User: Here is an antibody Fv and its target, a peptidase inhibitor I78 family protein, or possibly one domain of it.

Target: MAPTQGSQDTPDRYVGLDAESAERQAHDRGWSTVRQLPPGAIITMEYRAGRLNFEVRDGTVTRAWKG

Starting design: VH: QVQLPESGPRLVKPSETLSLTCSVSGESVSSRNYIWTWIRQHPGKGLEWIGNIKYTGETQYSPSLKTRLTISIDTSKNQFYLRLNSATAADTAVYYCARISINRDGPFDYVIGMDVWGQGTTVTVSS VL: DIVMTQSPLSLPVTPGEPASISCRSSQSLVLDGGNNFLDWYLQKPGQSPQLLIYLASNRASGVPDRFSGSGSGTYFTLKISRVEAEDVGVYYCMQLLAAPITFGQGTKVEIK

Predicted starting complex, target first:
């Protein structure tokens, strides 16, 4: 059985959290991949199922989005 | 095989707009695996990043140029463009277009780097 | 902005001898999975820059194995194990972790 991963979560819940703690919580809630990015990261707009993205500033999540 | 020739006027008068075209051949500018970029090199100096554009039209600009800078893309012509308003002598440089490639094999989509560059075009800003 | 500082800025070499160039970043270039978002480029006289090394240590396609990159975090090294005459030019490190993308000042390698 393939597990359902992270699709029912609300990314905004991670905003304001310590990034390390947020990543652990995200994995516990079924996200396969957590990508921590600096402000201004060089990334595409591609969507990856099961991936949660954090923008991190000074160890704190400032934005979160799936994809 | 993939080529990124730059084109546009080589002499620009002060206060006018510097405009360049990068014509992409051998692949589509609409590829999601690439980010399209402009870089310049002042006479006798090093490399300076100008900005990026994705096939969606999303841009990232050098903060020092942002107020004068527009980068745009035309997927139907397979081209992307540089416009730099209010040119000064300080904008005299060789201008390169390049592509930034990414690796999509893993879950992170890591950038690889600027793996293809144009041949460069010299733009002189002078009276 | 992430500042990239190269050393030395001028490097005269004798063919057949090793050469080493260092690059320091003002911030760590490490991201998830331990990857370092640091490239090395060579600009041969009269040519466009060409990618040599990506992700600090991976050779780009067609790059001879005498070129190697190493380092992590804020300090990186490009080594040429045996310099050849065709290796002359200006070497640049570049970070692409975050915009603005920034280059080192360049290291001019020339035959002495």
């Amino acid at each position: 059985m393939a597990p359902t991963q992270g699709s029912q979560d609300t990314p905004d819940r991670y905003v304001g959290l310590d990034a390390e703690s947020a990543e652990r919580q995200a994995h516990d809630r079924g996200w396969s991949t957590v990508r921590q990015l600096p402000p201004g990261a060089i990334i595409t707009m591609e969507y990856r199922a099961g991936r949660l993205n954090f923008e991190v500033r000074d160890g704190t999540v400032t934005r979160a989005w799936k994809g | 095989q993939v080529q990124l020739p730059e084109s546009g006027p080589r002499l620009v008068k002060p206060s006018e707009t510097l405009s360049l075209t990068c014509s992409v051949s051998g692949e589509s500018v609409s590829s999601r695996n690439y980010i399209w970029t402009w870089i310049r090199q002042h006479p006798g100096k090093g490399l300076e990043w100008i900005g990026n554009i994705k096939y969606t039209g999303e841009t990232q600009y050098s903060p020092s140029l942002k107020t004068r800078l527009t980068i745009s893309i035309d997927t139907s012509k397979n081209q992307f463009y540089l416009r730099l308003n209010s040119a000064t002598a300080a904008d005299t440089a060789v201008y390169y277009c390049a592509r930034i490639s990414i690796n999509r094999d893993g879950p992170f989509d890591y950038v690889i780097g600027m793996d293809v560059w144009g041949q460069g075009t010299t733009v002189t800003v002078s009276s | 902005d992430i500042v990239m500082t190269q050393s030395p800025l001028s490097l005269p070499v004798t063919p057949g001898e090793p050469a080493s160039i260092s690059c320091r970043s003002s911030q760590s270039l490490v991201l998830d999975g331990g990857n370092n978002f640091l490239d090395w480029y060579l600009q041969k006289p009269g040519q466009s820059p060409q990618l040599l090394i990506y992700l600090a240590s991976n050779r780009a396609s067609g790059v001879p194995d005498r070129f190697s990159g190493s380092g992590s975090g804020t300090y990186f090294t490009l080594k040429i194990s045996r310099v050849e005459a065709e290796d002359v030019g200006v070497y640049y490190c570049m970070q692409l972790l975050a915009a603005p993308i920034t280059f080192g000042q360049g290291t001019k390698v020339e035959i002495k």

How does the antibody sit?

Reply: All structures and binding effects here come from a prediction model, with no laboratory measurement behind them. Numbering is sequential along each chain. HC and LC mark antibody heavy- and light-chain residues; unmarked residues are the target's.

CDR-H3 lies against the strand residues T33, R35 and R51 and forms salt bridges with E46, R48 and R51. CDR-H2 and CDR-L3 meet the target loop running from P38 to M45. Each trial is compared with the reference, the best design so far.

User: What does HC Q60->S + LC L96->R do?

Reply: Predicted binding is much weaker, and no reliable pose emerges. HC Q60 hydrogen-bonds to the backbone of G40 and A41, which serine may be too short to reach. Arginine puts a charge where LC L96 grazes the hydrophobic I42. Either could be responsible.

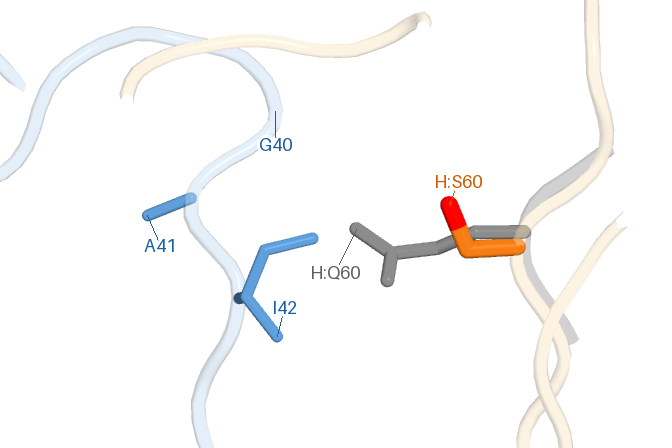
HC Q60->S near G40, A41 and I42, overlaid on the earlier pose, with the old side chain gray, the new orange and target residues blue. The close-ups each come from a single predicted structure, whose polar contacts are dashed; only those that persist from model to model count as bonds in the text.

User: And HC F108->G + HC D109->S?

Reply: Predicted affinity is lower, and the pose is uncertain. The pair removes a ring resting on T33 and R35 and a carboxylate bridging R48 and R51, both plausible losses.

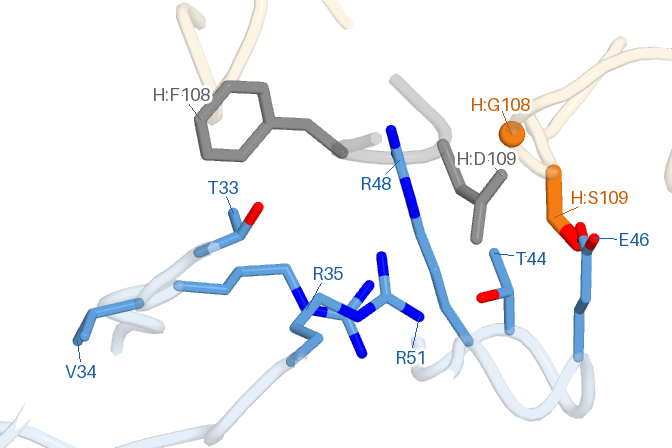
HC F108->G + HC D109->S with T33, R35, R48 and R51.

User: What about HC R32->H + HC I102->V?

Reply: The modelled interaction gets stronger, making this the reference. HC H32 only brushes T44, M45 and E46, whereas arginine lay against E46. HC V102 keeps isoleucine's contact with T44. These contacts don't explain the gain.

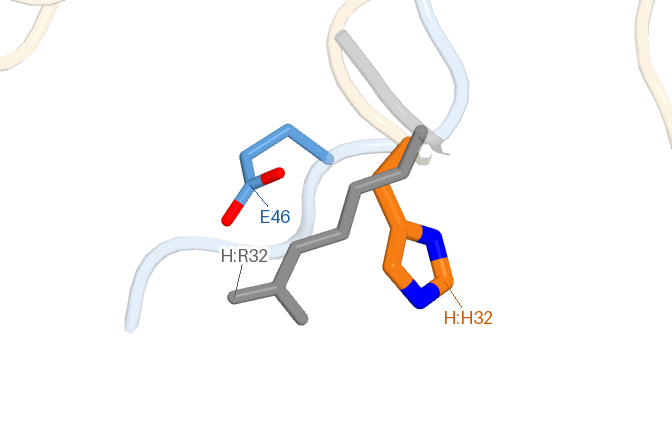
HC R32->H beside E46.

User: How does HC K54->T + HC R104->K + LC A60->F + LC A99->G fare?

Reply: It is predicted to bind more tightly, and all four edits carry forward. HC K104 retains the E46 salt bridge, and LC G99 the backbone hydrogen bond to G40. HC T54 gives up lysine's bond to the I43 backbone, while LC position 60 has no lasting contact either way. HC H32 settles against E46 and HC E58 against M45, though HC V102 leaves T44. No single edit can be credited.

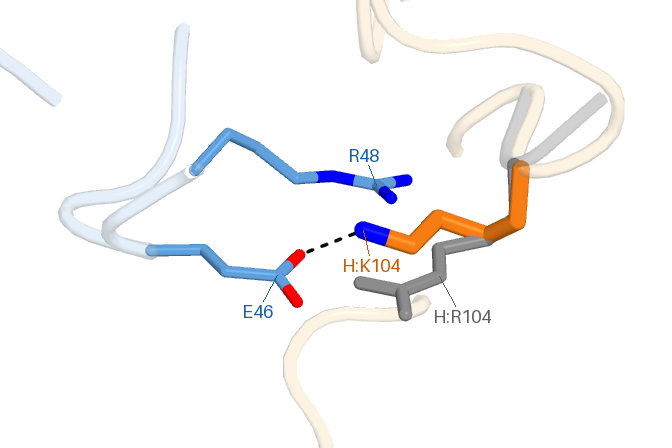
HC R104->K with E46 and R48.

User: What happens with HC Y110->N + LC A98->P?

Reply: It is far less likely to bind, by the model, and has no dependable pose. The HC Y110 ring lying on R35 is gone, and proline may distort CDR-L3 where it skims P38 through I42.

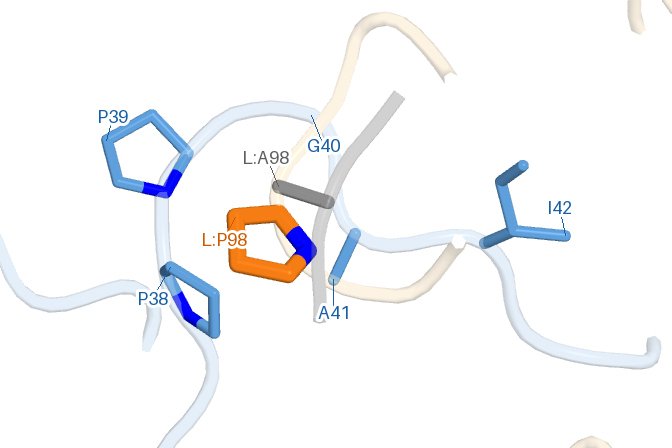
LC A98->P along P38 through I42.

User: And HC K104->N?

Reply: Predicted binding is weaker. The new residue makes a backbone hydrogen bond to R48 but loses the E46 salt bridge. That charge pair appears to outweigh any repulsion between lysine and R48.

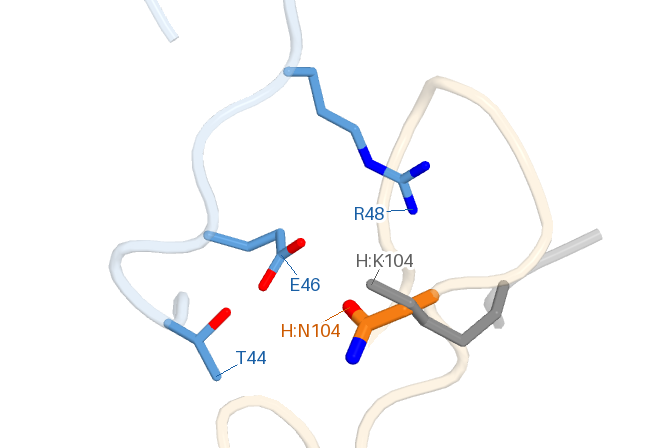
HC K104->N with T44, E46 and R48.

User: What does HC T54->N do?

Reply: Predicted affinity is lower. Light contact with I43 and T44 gives way to light contact with M45, and HC H32 gains a hydrogen bond to E46. The contacts offer no clear cause.

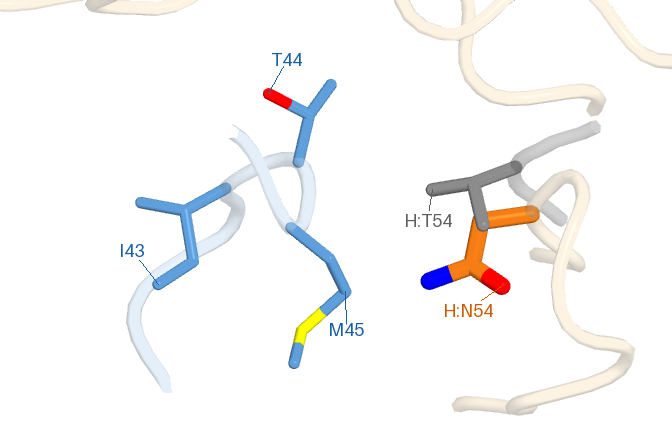
HC T54->N beside I43, T44 and M45.

User: What about LC D32->S?

Reply: Predicted affinity is higher, and this becomes the reference. Aspartate sat near E23, another negative charge, while the neutral serine just grazes Q36. Relief of that repulsion probably explains the gain.

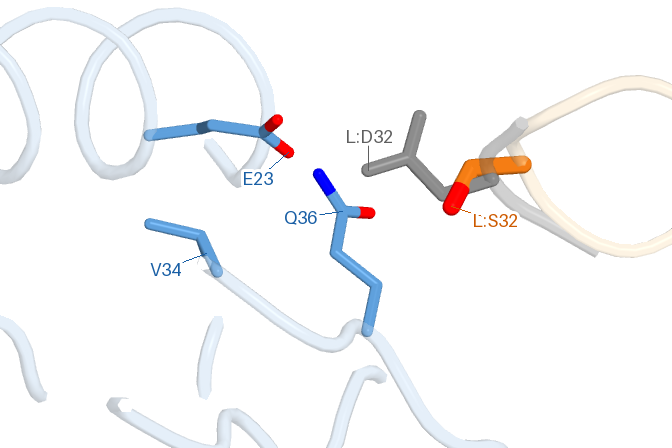
LC D32->S with E23, V34 and Q36.

User: How about HC I35->Y + HC K104->W + LC A98->I + LC I101->V?

Reply: The modelled interaction gets much weaker, with no trustworthy pose. Tyrosine may crowd the spot where HC I35 fits against I42, I43 and T44, and tryptophan cannot form the E46 salt bridge. LC position 98 also grows, while LC position 101, which touches I42, shrinks. Their effects can't be separated.

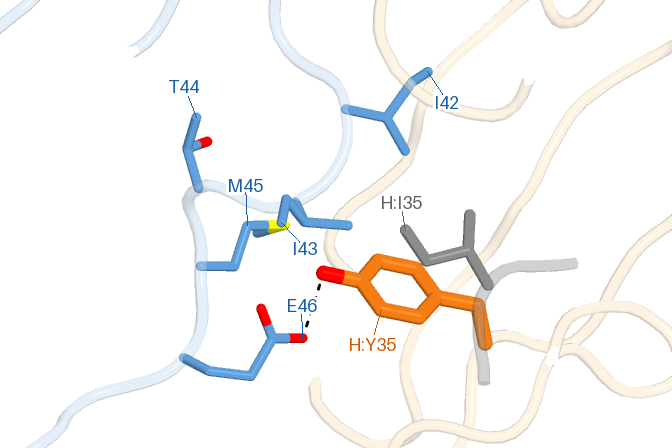
HC I35->Y with I42, I43 and T44.

User: And HC H32->R + HC T54->F + HC F108->E + LC A98->L?

Reply: It is predicted to bind far more weakly. HC E108 loses phenylalanine's contacts with T33, R35 and R51, HC R32 leaves E46, and HC F54 only skims the loop. LC L98 presses on P38 and A41, while HC I35 loses I42 and I43 and HC Q60 loses G40. Both the strand and loop contacts suffer.

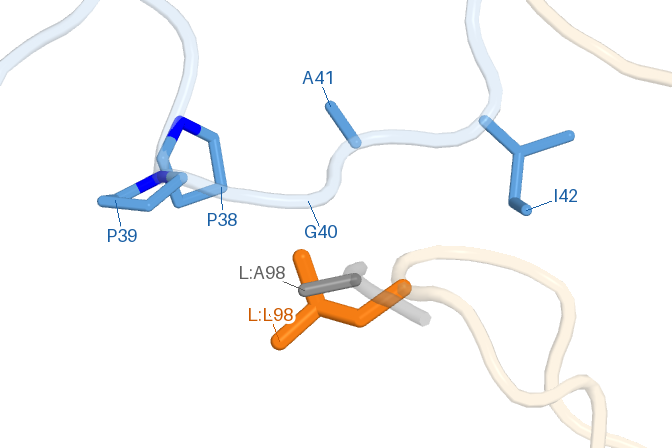
LC A98->L with P38 through I42.

User: What does LC G99->L do?

Reply: Predicted binding is much weaker. Leucine keeps the backbone bond and adds packing on G40 and I42, but HC I35 loses I42 and I43, and HC Q60 its bond to G40. The bulk seems to push the target loop off the heavy chain.

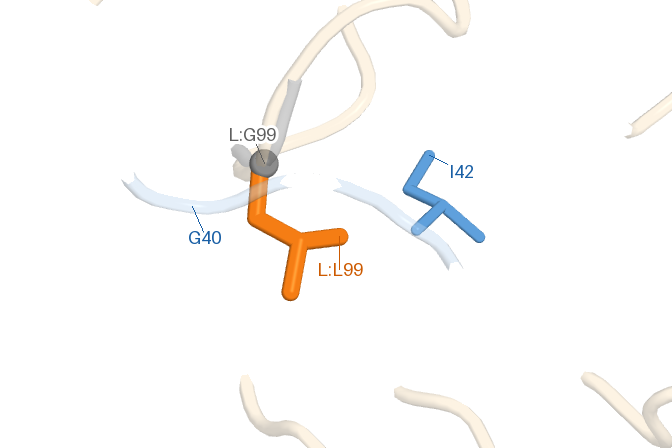
LC G99->L beside G40 and I42.

User: What about HC F108->N?

Reply: Predicted affinity is far lower. Asparagine still touches R35, but the T33 contact and backbone bonds to R35 and R51 vanish, and HC Y110 leaves R35. A new salt bridge from HC D109 to R35 doesn't compensate. The ring probably seats CDR-H3 on the strands.

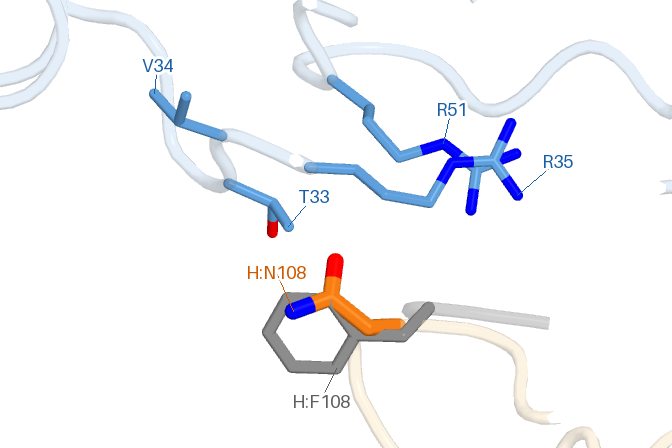
HC F108->N with T33, R35 and R51.

User: And HC H32->Y?

Reply: By the model, it is much less likely to bind. Tyrosine stays against E46 and adds a backbone hydrogen bond to T44, so the contacts don't account for the drop.

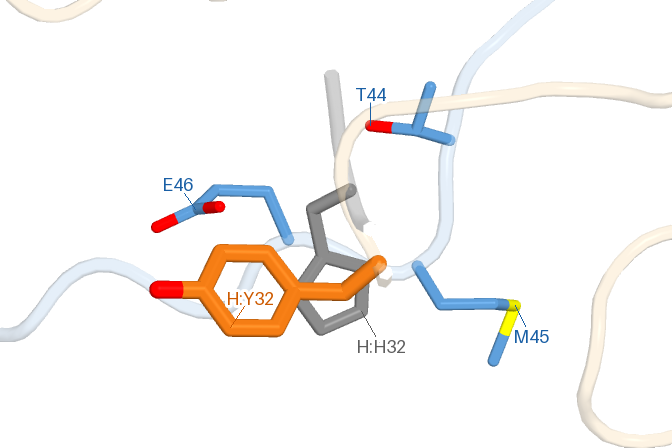
HC H32->Y with T44, M45 and E46.

User: How does HC D109->W + LC A98->S fare?

Reply: The modelled interaction gets far weaker. Tryptophan trades the R48 and R51 salt bridges for packing on R35, L37 and I43, and both HC P107 and HC F108 lose backbone bonds to the strands. Serine, like alanine, only brushes the loop. The tryptophan looks the likelier cause, though it isn't tested alone.

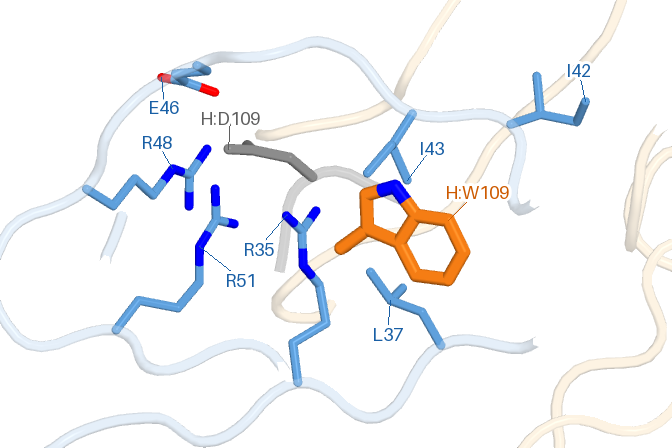
HC D109->W with R35, L37, I43, R48 and R51.

User: What happens with HC Y110->R?

Reply: Predicted binding is much weaker. Tyrosine lay on R35, but arginine finds no stable contact, perhaps repelled by the matching charge. HC F108 also loses its backbone bond to R35.

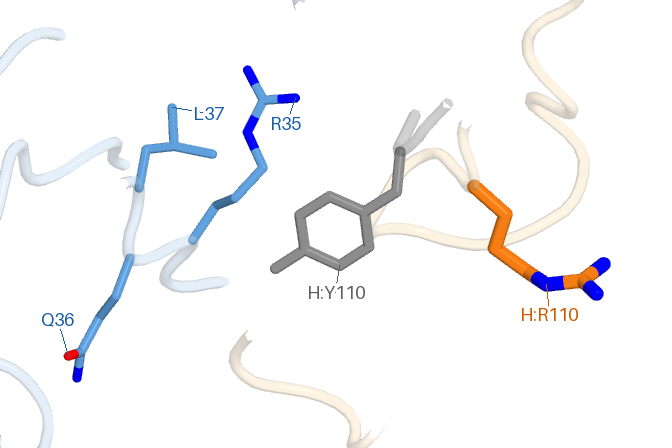
HC Y110->R near R35, Q36 and L37.

User: What about HC H32->R + HC K104->R?

Reply: Restoring these starting residues makes predicted affinity much lower. Both touch E46, and HC R104 hydrogen-bonds to T44 and R48, but the E46 salt bridge is gone and HC I35 loses I42 and I43. Arginine made that bridge in earlier designs, so context apparently matters.

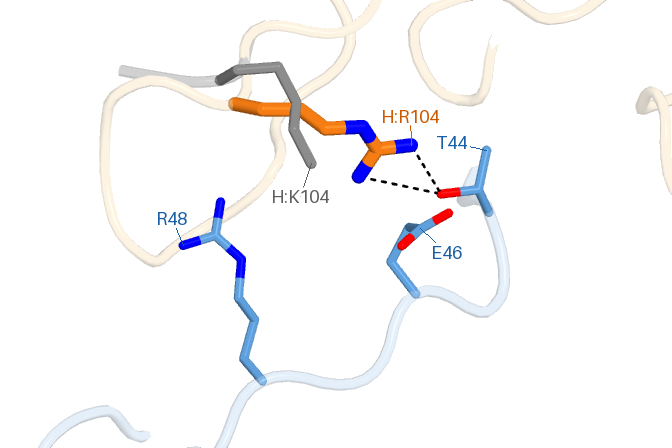
HC K104->R with T44, E46 and R48.

User: And LC A98->L alone?

Reply: It is predicted to bind much more weakly. Leucine packs on P38, but HC Q60 loses its bond to A41, HC E58 leaves M45, and HC H32 shifts from E46 to T44 and M45. The larger side chain probably displaces the loop.

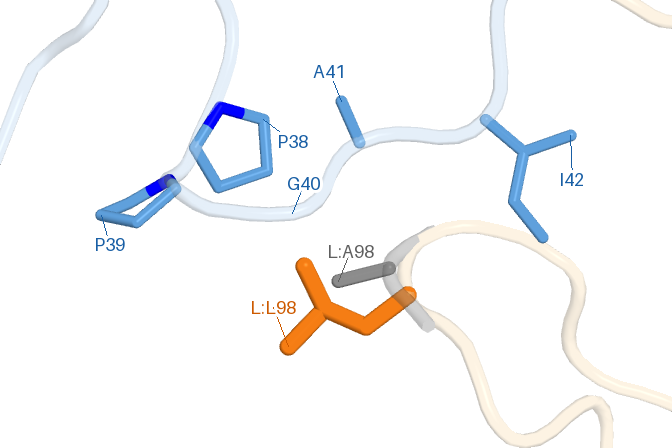
LC A98->L against the loop from P38 to I42.

User: Which design comes out best overall?

Reply: The one carrying HC R32->H + HC K54->T + HC I102->V + HC R104->K + LC D32->S + LC A60->F + LC A99->G. Its predicted binding is far stronger than the starting design's, and its interface is modelled with confidence.

Final design: VH: QVQLPESGPRLVKPSETLSLTCSVSGESVSSHNYIWTWIRQHPGKGLEWIGNITYTGETQYSPSLKTRLTISIDTSKNQFYLRLNSATAADTAVYYCARISVNKDGPFDYVIGMDVWGQGTTVTVSS VL: DIVMTQSPLSLPVTPGEPASISCRSSQSLVLSGGNNFLDWYLQKPGQSPQLLIYLASNRFSGVPDRFSGSGSGTYFTLKISRVEAEDVGVYYCMQLLAGPITFGQGTKVEIK

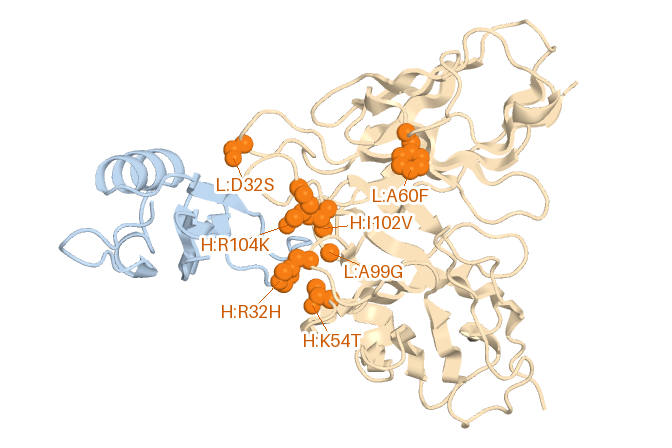
The final complex, with the target pale blue, the binder pale orange and side chains that differ from the start as orange spheres.

User: What does this target want from a binder?

Reply: On the strands, the predictions favor aromatic rings: HC F108 on T33 and R35, and HC Y110 on R35. They favor matched charges, with HC K104 facing E46 and, less directly tested, HC D109 facing R48 and R51. Near E23, neutral LC S32 is preferred to an acid.

Along the target loop, they favor small residues at LC A98 and LC G99, apparently leaving room for HC Q60 to bond to the G40 and A41 backbone and for HC I35 to pack on I42 and I43. LC I101 and HC V111 add hydrophobic cover for I42. HC H32 is preferred to tyrosine and HC T54 to asparagine, for unclear reasons.

The predictions argue against bulk at LC positions 98 and 99, losing the CDR-H3 rings, and placing like charges together. An added contact is a poor trade when it dislodges those around it.